The binder in this exercise covers a mostly helical surface of an aryl-sulfate sulfotransferase from Alphaproteobacteria, along with adjoining loop residues. The surface mixes hydrophobic side chains with both kinds of charge.

Target sequence, possibly a single domain: MRKRSLTISGHRTSIALEPAFWDALERMAASRGLTVPQLIARIDEERAEPNLSSSLRVAILGWALSERL

Starting nanobody: QVQLQESGGGTVQPGGSLKLSCSAAPERGDFPNQMGWFRQAPGQEREFVAGINVDNGDAYYADSVKGRFTISRDNAMNAVYLQMNSVKAEDTAVYYCAAKALDIRGGGYEVKRYWGQGTQVTVSS

Nothing here was measured: every structure and outcome is a computational prediction. Numbering runs sequentially along each chain, without an antibody scheme. Substitutions are always in the binder, and each step is compared with the current lead, the best design so far. The first lead is the starting nanobody, which has no reliably modelled binding position.

## Step 1: positions 31 and 55

What do Phe31→Ala in CDR1 and Asp55→Tyr in CDR2 do?

Result: The pair is predicted to be harmless, ranking about level with the start, which remains the lead. Neither new residue touches the target consistently, and there are no dependable earlier contacts for comparison.

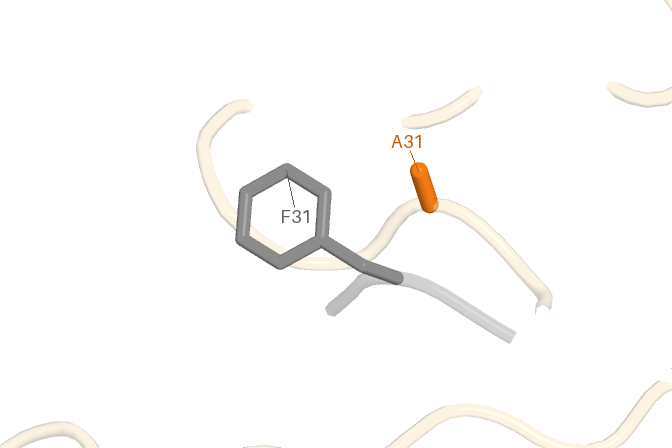
Phe31→Ala has no target residue close enough to draw; close-ups show old side chains in gray, new ones in orange and target residues in blue. Here and below, any dashes link polar atoms that lie close in one sampled model; a bond that most other predictions lack is treated as absent in the text.

## Step 2: positions 30 and 56

How do Asp30→Val in CDR1 and Asn56→Ser in CDR2 fare?

Result: The variant is superior by the score and becomes the current lead. Val30 only grazes target Arg32, and Ser56 makes no lasting contact, so direct interactions do little to explain the gain.

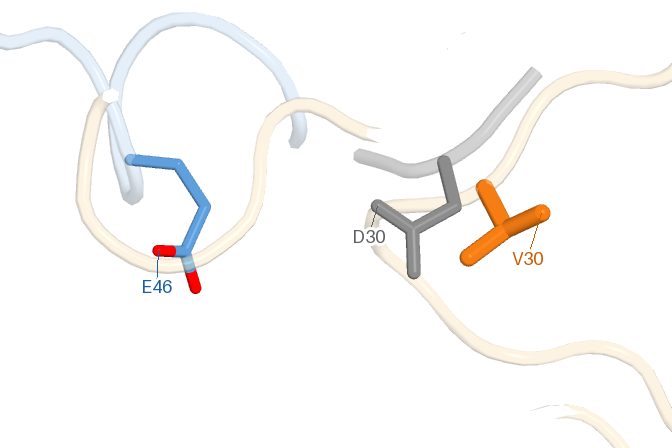
Asp30→Val is shown with target Glu46.

## Step 3: positions 36 and 109

What follows from Gly36→Ala in CDR1 and Tyr109→Ala in CDR3?

Result: They are predicted to be very harmful and are dropped. In the lead, Gly36 brushes target Leu69 and Tyr109 rests on target Val58 and Ala59; the variant cannot be placed reliably. Removing the ring plausibly uncovers that hydrophobic patch, though Ala36 may contribute.

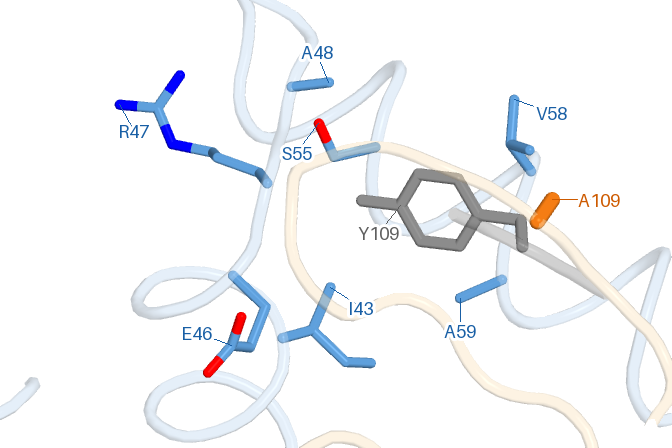
Tyr109→Ala is shown with target residues including Ile43, Val58 and Ala59.

## Step 4: positions 58 and 107

What is the effect of Asp58→Ser in CDR2 with Gly107→Ser in CDR3?

Result: This design is far inferior by the score. Asp58 forms a salt bridge with target Arg68, and Gly107 a main-chain hydrogen bond with target Glu46. With serines, no dependable complex emerges, perhaps through lost charge or reduced loop flexibility.

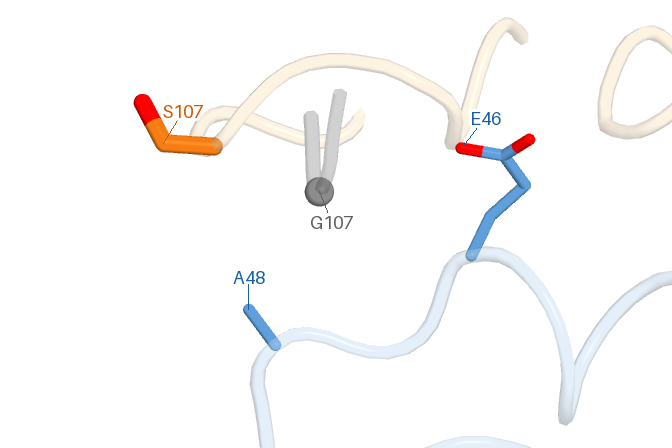
Gly107→Ser appears beside target Glu46 and Ala48.

## Step 5: positions 34 and 58

How does the lead respond to Gln34→Ile in CDR1 and Asp58→Gln?

Result: The predicted harm is large, and the binding position becomes uncertain. Gln34 lies against the target's tail, Glu67 through Leu69, where branched isoleucine may fit poorly. Neutral Gln58 also cannot keep the salt bridge to target Arg68.

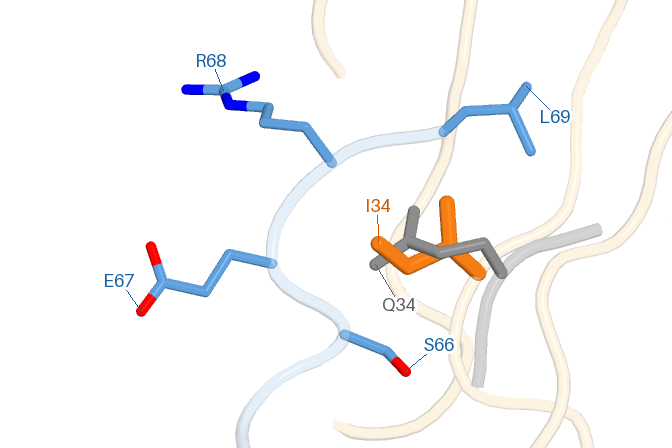
Gln34→Ile is shown against target Ser66 through Leu69.

## Step 6: positions 104 and 113

What happens with Ile104→His and Arg113→Met, both in CDR3?

Result: By the score, the variant is far inferior, and it lacks a reliable fit. Ile104 nestles against target Ile43 and Glu46, while Arg113 scarcely reaches target Leu69. Replacing a hydrophobic contact with a polar ring seems the likelier cause.

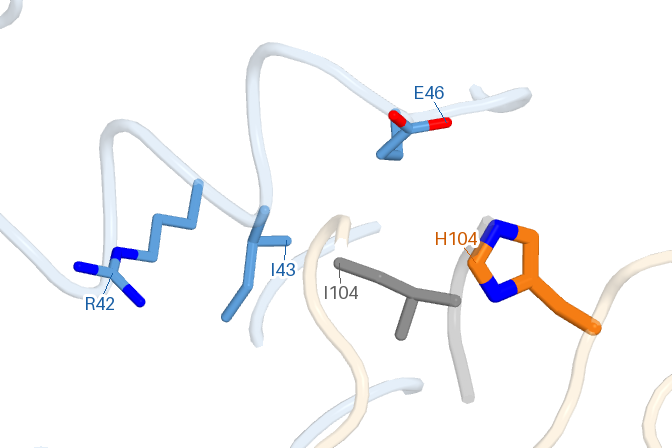
Ile104→His is drawn with target Arg42, Ile43 and Glu46.

## Step 7: positions 55, 100 and 111

What comes of Asp55→Tyr together with Lys100→Arg and Val111→Ile in CDR3?

Result: The trio is predicted to be very harmful, leaving no trustworthy complex. Asp55 now pairs with target Arg27 and lies on target Trp63, so tyrosine forfeits a salt bridge. Lys100 holds target Arg68 and Leu69, and Val111 skims target Gly62 and Ser66. The individual effects cannot be separated.

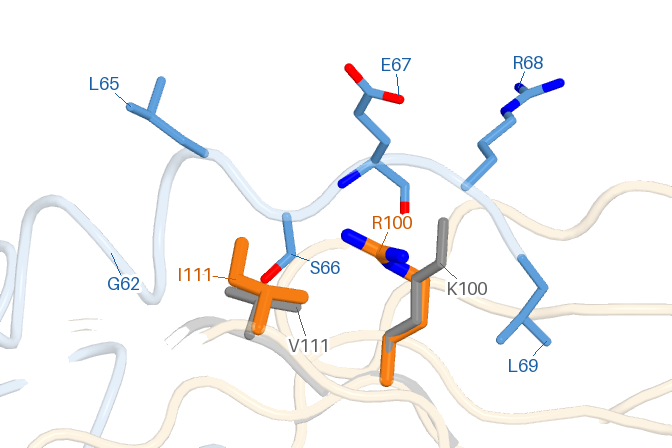
Lys100→Arg and Val111→Ile are shown with target Gly62 and Leu65 through Leu69.

## Step 8: positions 34 and 100

What do Gln34→Ala and Lys100→Arg do together?

Result: The design is far superior by the score, and both substitutions are carried forward. Ala34 keeps glutamine's contacts with target Arg68 and Leu69 but leaves Glu67. Arg100 retains lysine's packing on target Leu69 and hydrogen bond to the Arg68 backbone, and adds target Ser66.

Binder Asn33 and Asn53 now engage target Glu67, and the backbone of binder Arg28 bonds to target Arg42. The smaller residue at 34 may let the tail settle more closely. Asp58 loses its salt bridge, which therefore looks dispensable here.

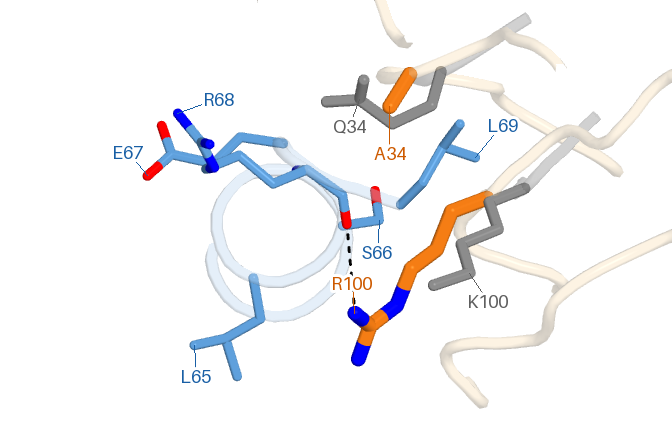
Gln34→Ala and Lys100→Arg face target Leu65 through Leu69.

## Step 9: positions 32, 105 and 108

How does Pro32→Ile in CDR1 combine with Arg105→Gly and Gly108→Ser in CDR3?

Result: The combination is predicted to be helpful and gives a new lead. The substituted positions change little: 32 still hydrogen-bonds through its backbone to target Trp63, 105 grazes target Glu46, and 108 has no persistent partner. However, Gly107 loses its bond to target Glu46, while Tyr109 gains one to that residue's backbone and reaches target Ala48. This suggests that CDR3 seats its tyrosine better.

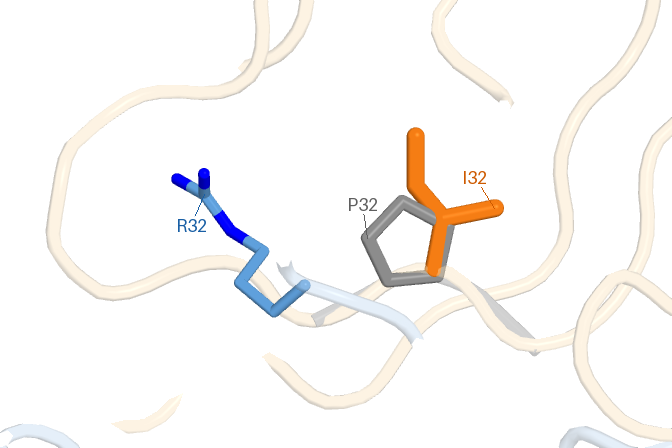
Binder Pro32→Ile is shown with target Arg32.

## Step 10: positions 36 and 107

What results from Gly36→Ile and Gly107→Thr?

Result: The pair is far inferior by the score and yields no reliable arrangement. Gly36 lightly touches target Leu69, and Gly107 skirts target Glu46 through Ala48. With so little contact to lose, crowding or backbone strain from the branched side chains is a reasonable guess.

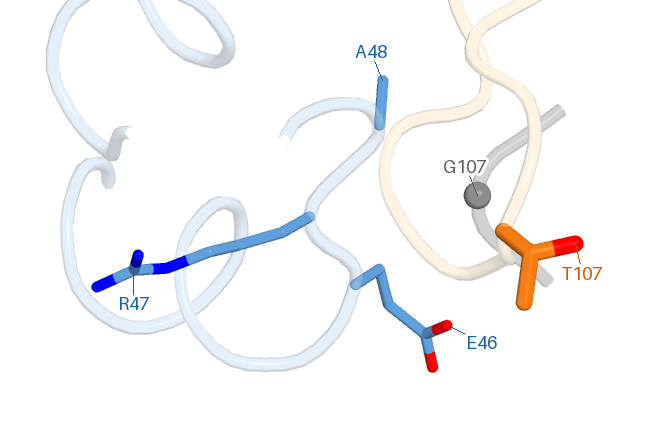
Gly107→Thr is drawn beside target Glu46, Arg47 and Ala48.

## Step 11: positions 28 and 109

How do Arg28→Pro in CDR1 and Tyr109→Val affect the lead?

Result: Severe harm is predicted, with no dependable placement. Binder Arg28 bonds through its backbone to target Arg42 and pairs with target Glu45. Tyr109 spans target Ile43, Glu46 through Ala48, Val58 and Ala59, hydrogen-bonding to the backbones of Ile43 and Glu46. Proline lacks the charge, and valine lacks both reach and hydroxyl.

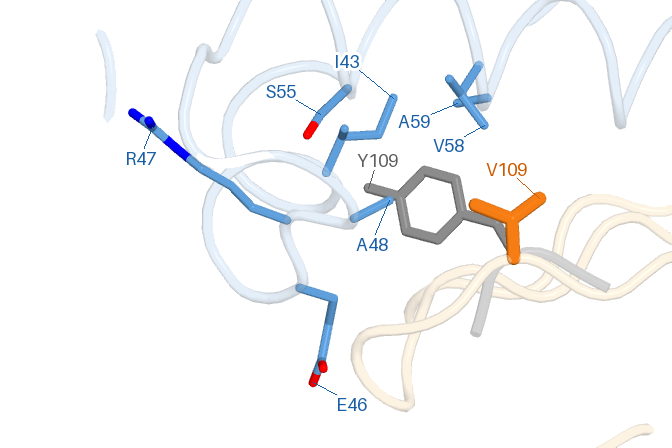
Tyr109→Val is shown with target residues including Ile43, Glu46, Val58 and Ala59.

## Step 12: positions 34 and 107

What is the outcome of Ala34→Glu with Gly107→Glu?

Result: The variant is far inferior by the score. Glu34 adds target Glu67 to alanine's contacts, while Glu107 grazes only target Ala48. The Asp58 salt bridge returns, but binder Glu27 and Arg28 lose backbone bonds to target Arg32 and Arg42. Added bulk, or repulsion from target Glu67 and Glu46, may shift the binder.

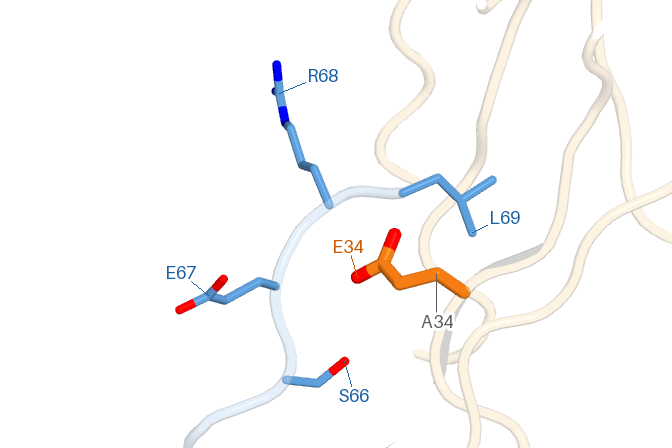
Ala34→Glu lies alongside target Ser66 through Leu69.

## Step 13: positions 55 and 104

What do Asp55→Met and Ile104→Leu bring?

Result: They are predicted to be very harmful, and the fit becomes uncertain. Methionine cannot reproduce the salt bridge from Asp55 to target Arg27. Leucine is hydrophobic like isoleucine, but its different branching may sit less well on target Ile43 and Glu46.

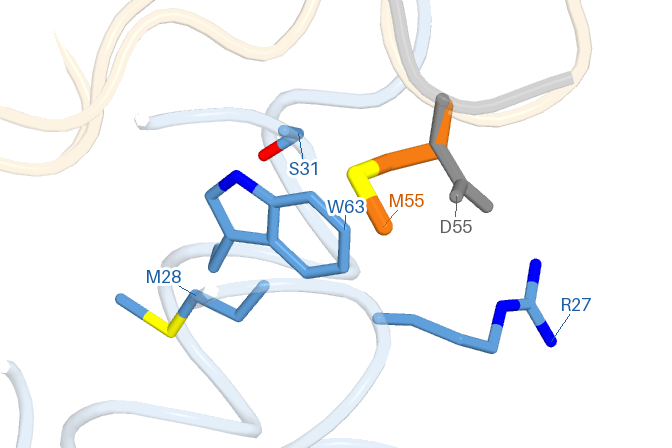
Asp55→Met is shown with target Arg27, Met28, Ser31 and Trp63.

## Step 14: positions 33 and 104

How do Asn33→Ser in CDR1 and Ile104→Val perform?

Result: The score marks this design as far inferior, and no convincing complex forms. Asn33 hydrogen-bonds to the backbone of target Trp63 and contacts target Ser66 and Glu67. Serine may be too short for that role, as may valine for reaching target Ile43.

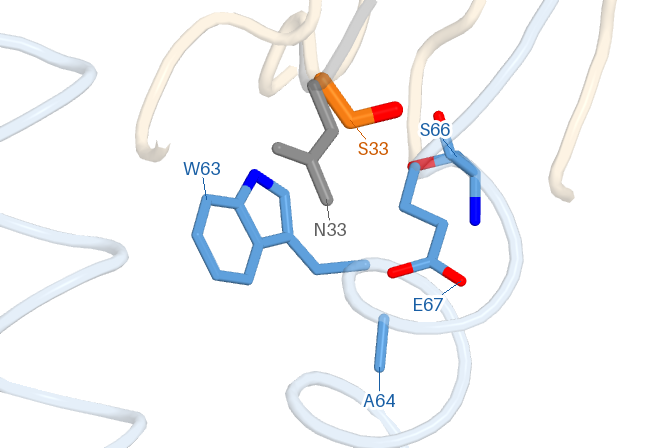
Asn33→Ser is drawn with target Trp63, Ala64, Ser66 and Glu67.

## Step 15: positions 34, 55 and 111

What follows from Ala34→Gln, Asp55→Ala and Val111→Pro?

Result: The set is predicted to do great harm, leaving the binder without a reliable position. It restores bulk beside the target's tail, removes the partner of target Arg27, and puts a rigid proline where Val111 rests on target Gly62 and Ser66. Any of these could be responsible.

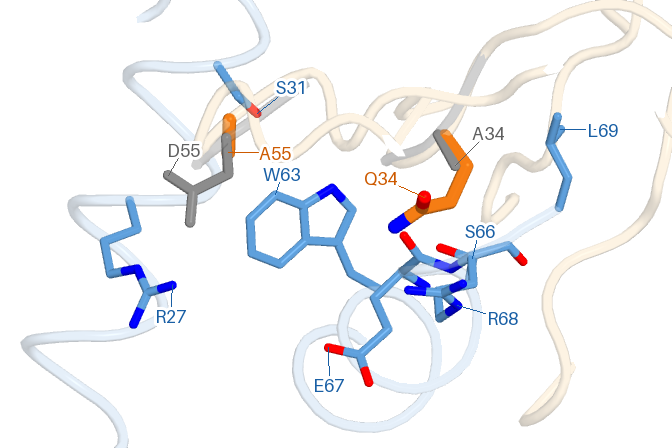
Ala34→Gln and Asp55→Ala are shown with target residues including Arg27, Trp63 and Arg68.

## Step 16: positions 28 and 32

What happens with Arg28→Gln and Ile32→Tyr?

Result: This pair is far inferior by the score. Both positions keep their backbone bonds, to target Arg42 and Trp63 respectively. Gln28 removes a like charge near target Arg42 but loses the salt bridge to target Glu45, and binder Pro26 leaves target Arg32. The bridge may outweigh the repulsion, although Tyr32 could also be the cause.

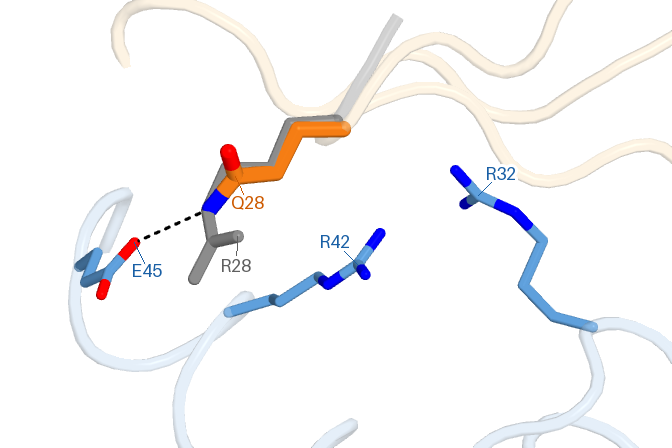
Arg28→Gln appears with target Arg32, Arg42 and Glu45.

## Step 17: positions 53 and 55

What do Asn53→Lys and Asp55→Met, both in CDR2, do?

Result: They are predicted to be harmful and are not kept. Lys53 trades a hydrogen bond to the backbone of target Glu67 for a salt bridge with that residue, but brings positive charge near target Arg68. Met55 still lies against target Arg27 and Trp63, without the ion pair. The new bridge apparently does not cover these costs.

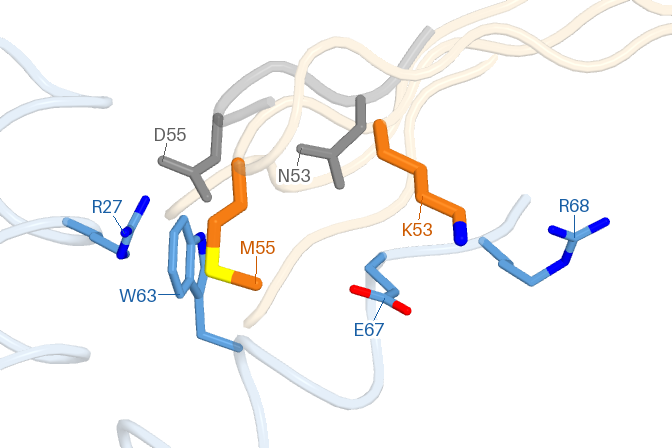
Asp55→Met and Asn53→Lys are shown with target Arg27, Trp63, Glu67 and Arg68.

## What the target wants

The best design comes from step 9 and carries Asp30→Val, Pro32→Ile, Gln34→Ala, Asn56→Ser, Lys100→Arg, Arg105→Gly and Gly108→Ser. It is far superior to the start by the score, and its interface is modelled with confidence.

Final sequence: QVQLQESGGGTVQPGGSLKLSCSAAPERGVFINAMGWFRQAPGQEREFVAGINVDSGDAYYADSVKGRFTISRDNAMNAVYLQMNSVKAEDTAVYYCAARALDIGGGSYEVKRYWGQGTQVTVSS

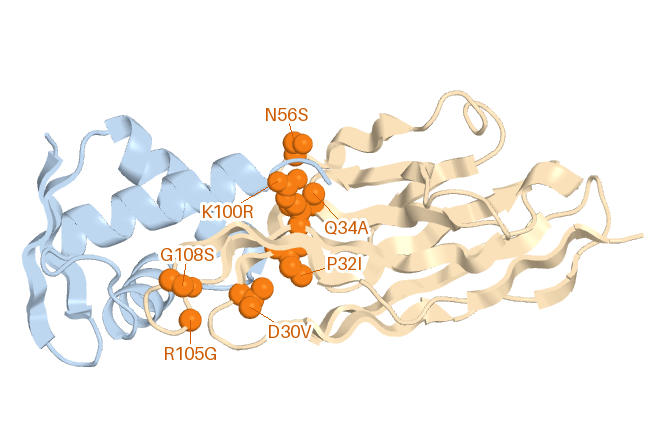
The final complex shows the target in pale blue, the binder in pale orange and side chains that differ from the start as orange spheres.

Because substitutions came in groups, preferences at single positions are inferences. The predictions favor hydrophobic cover for the target's helices: aromatic Tyr109 over Ile43, Val58 and Ala59, branched Ile104 on Ile43, Leu102 and Val111 around Gly62, and Phe31 against Met28 and Leu39.

At the target's tail, they favor small Ala34 together with long Arg100, and neutral hydrogen-bonding Asn33 and Asn53 for the backbones of target Trp63 and Glu67. They also favor opposite charges, with binder Asp55 facing target Arg27 and binder Arg28 facing target Glu45.

The predictions argue against shrinking Tyr109, reshaping Ile104, removing either of those charges, enlarging Ala34, or adding side chains at Gly36 and Gly107.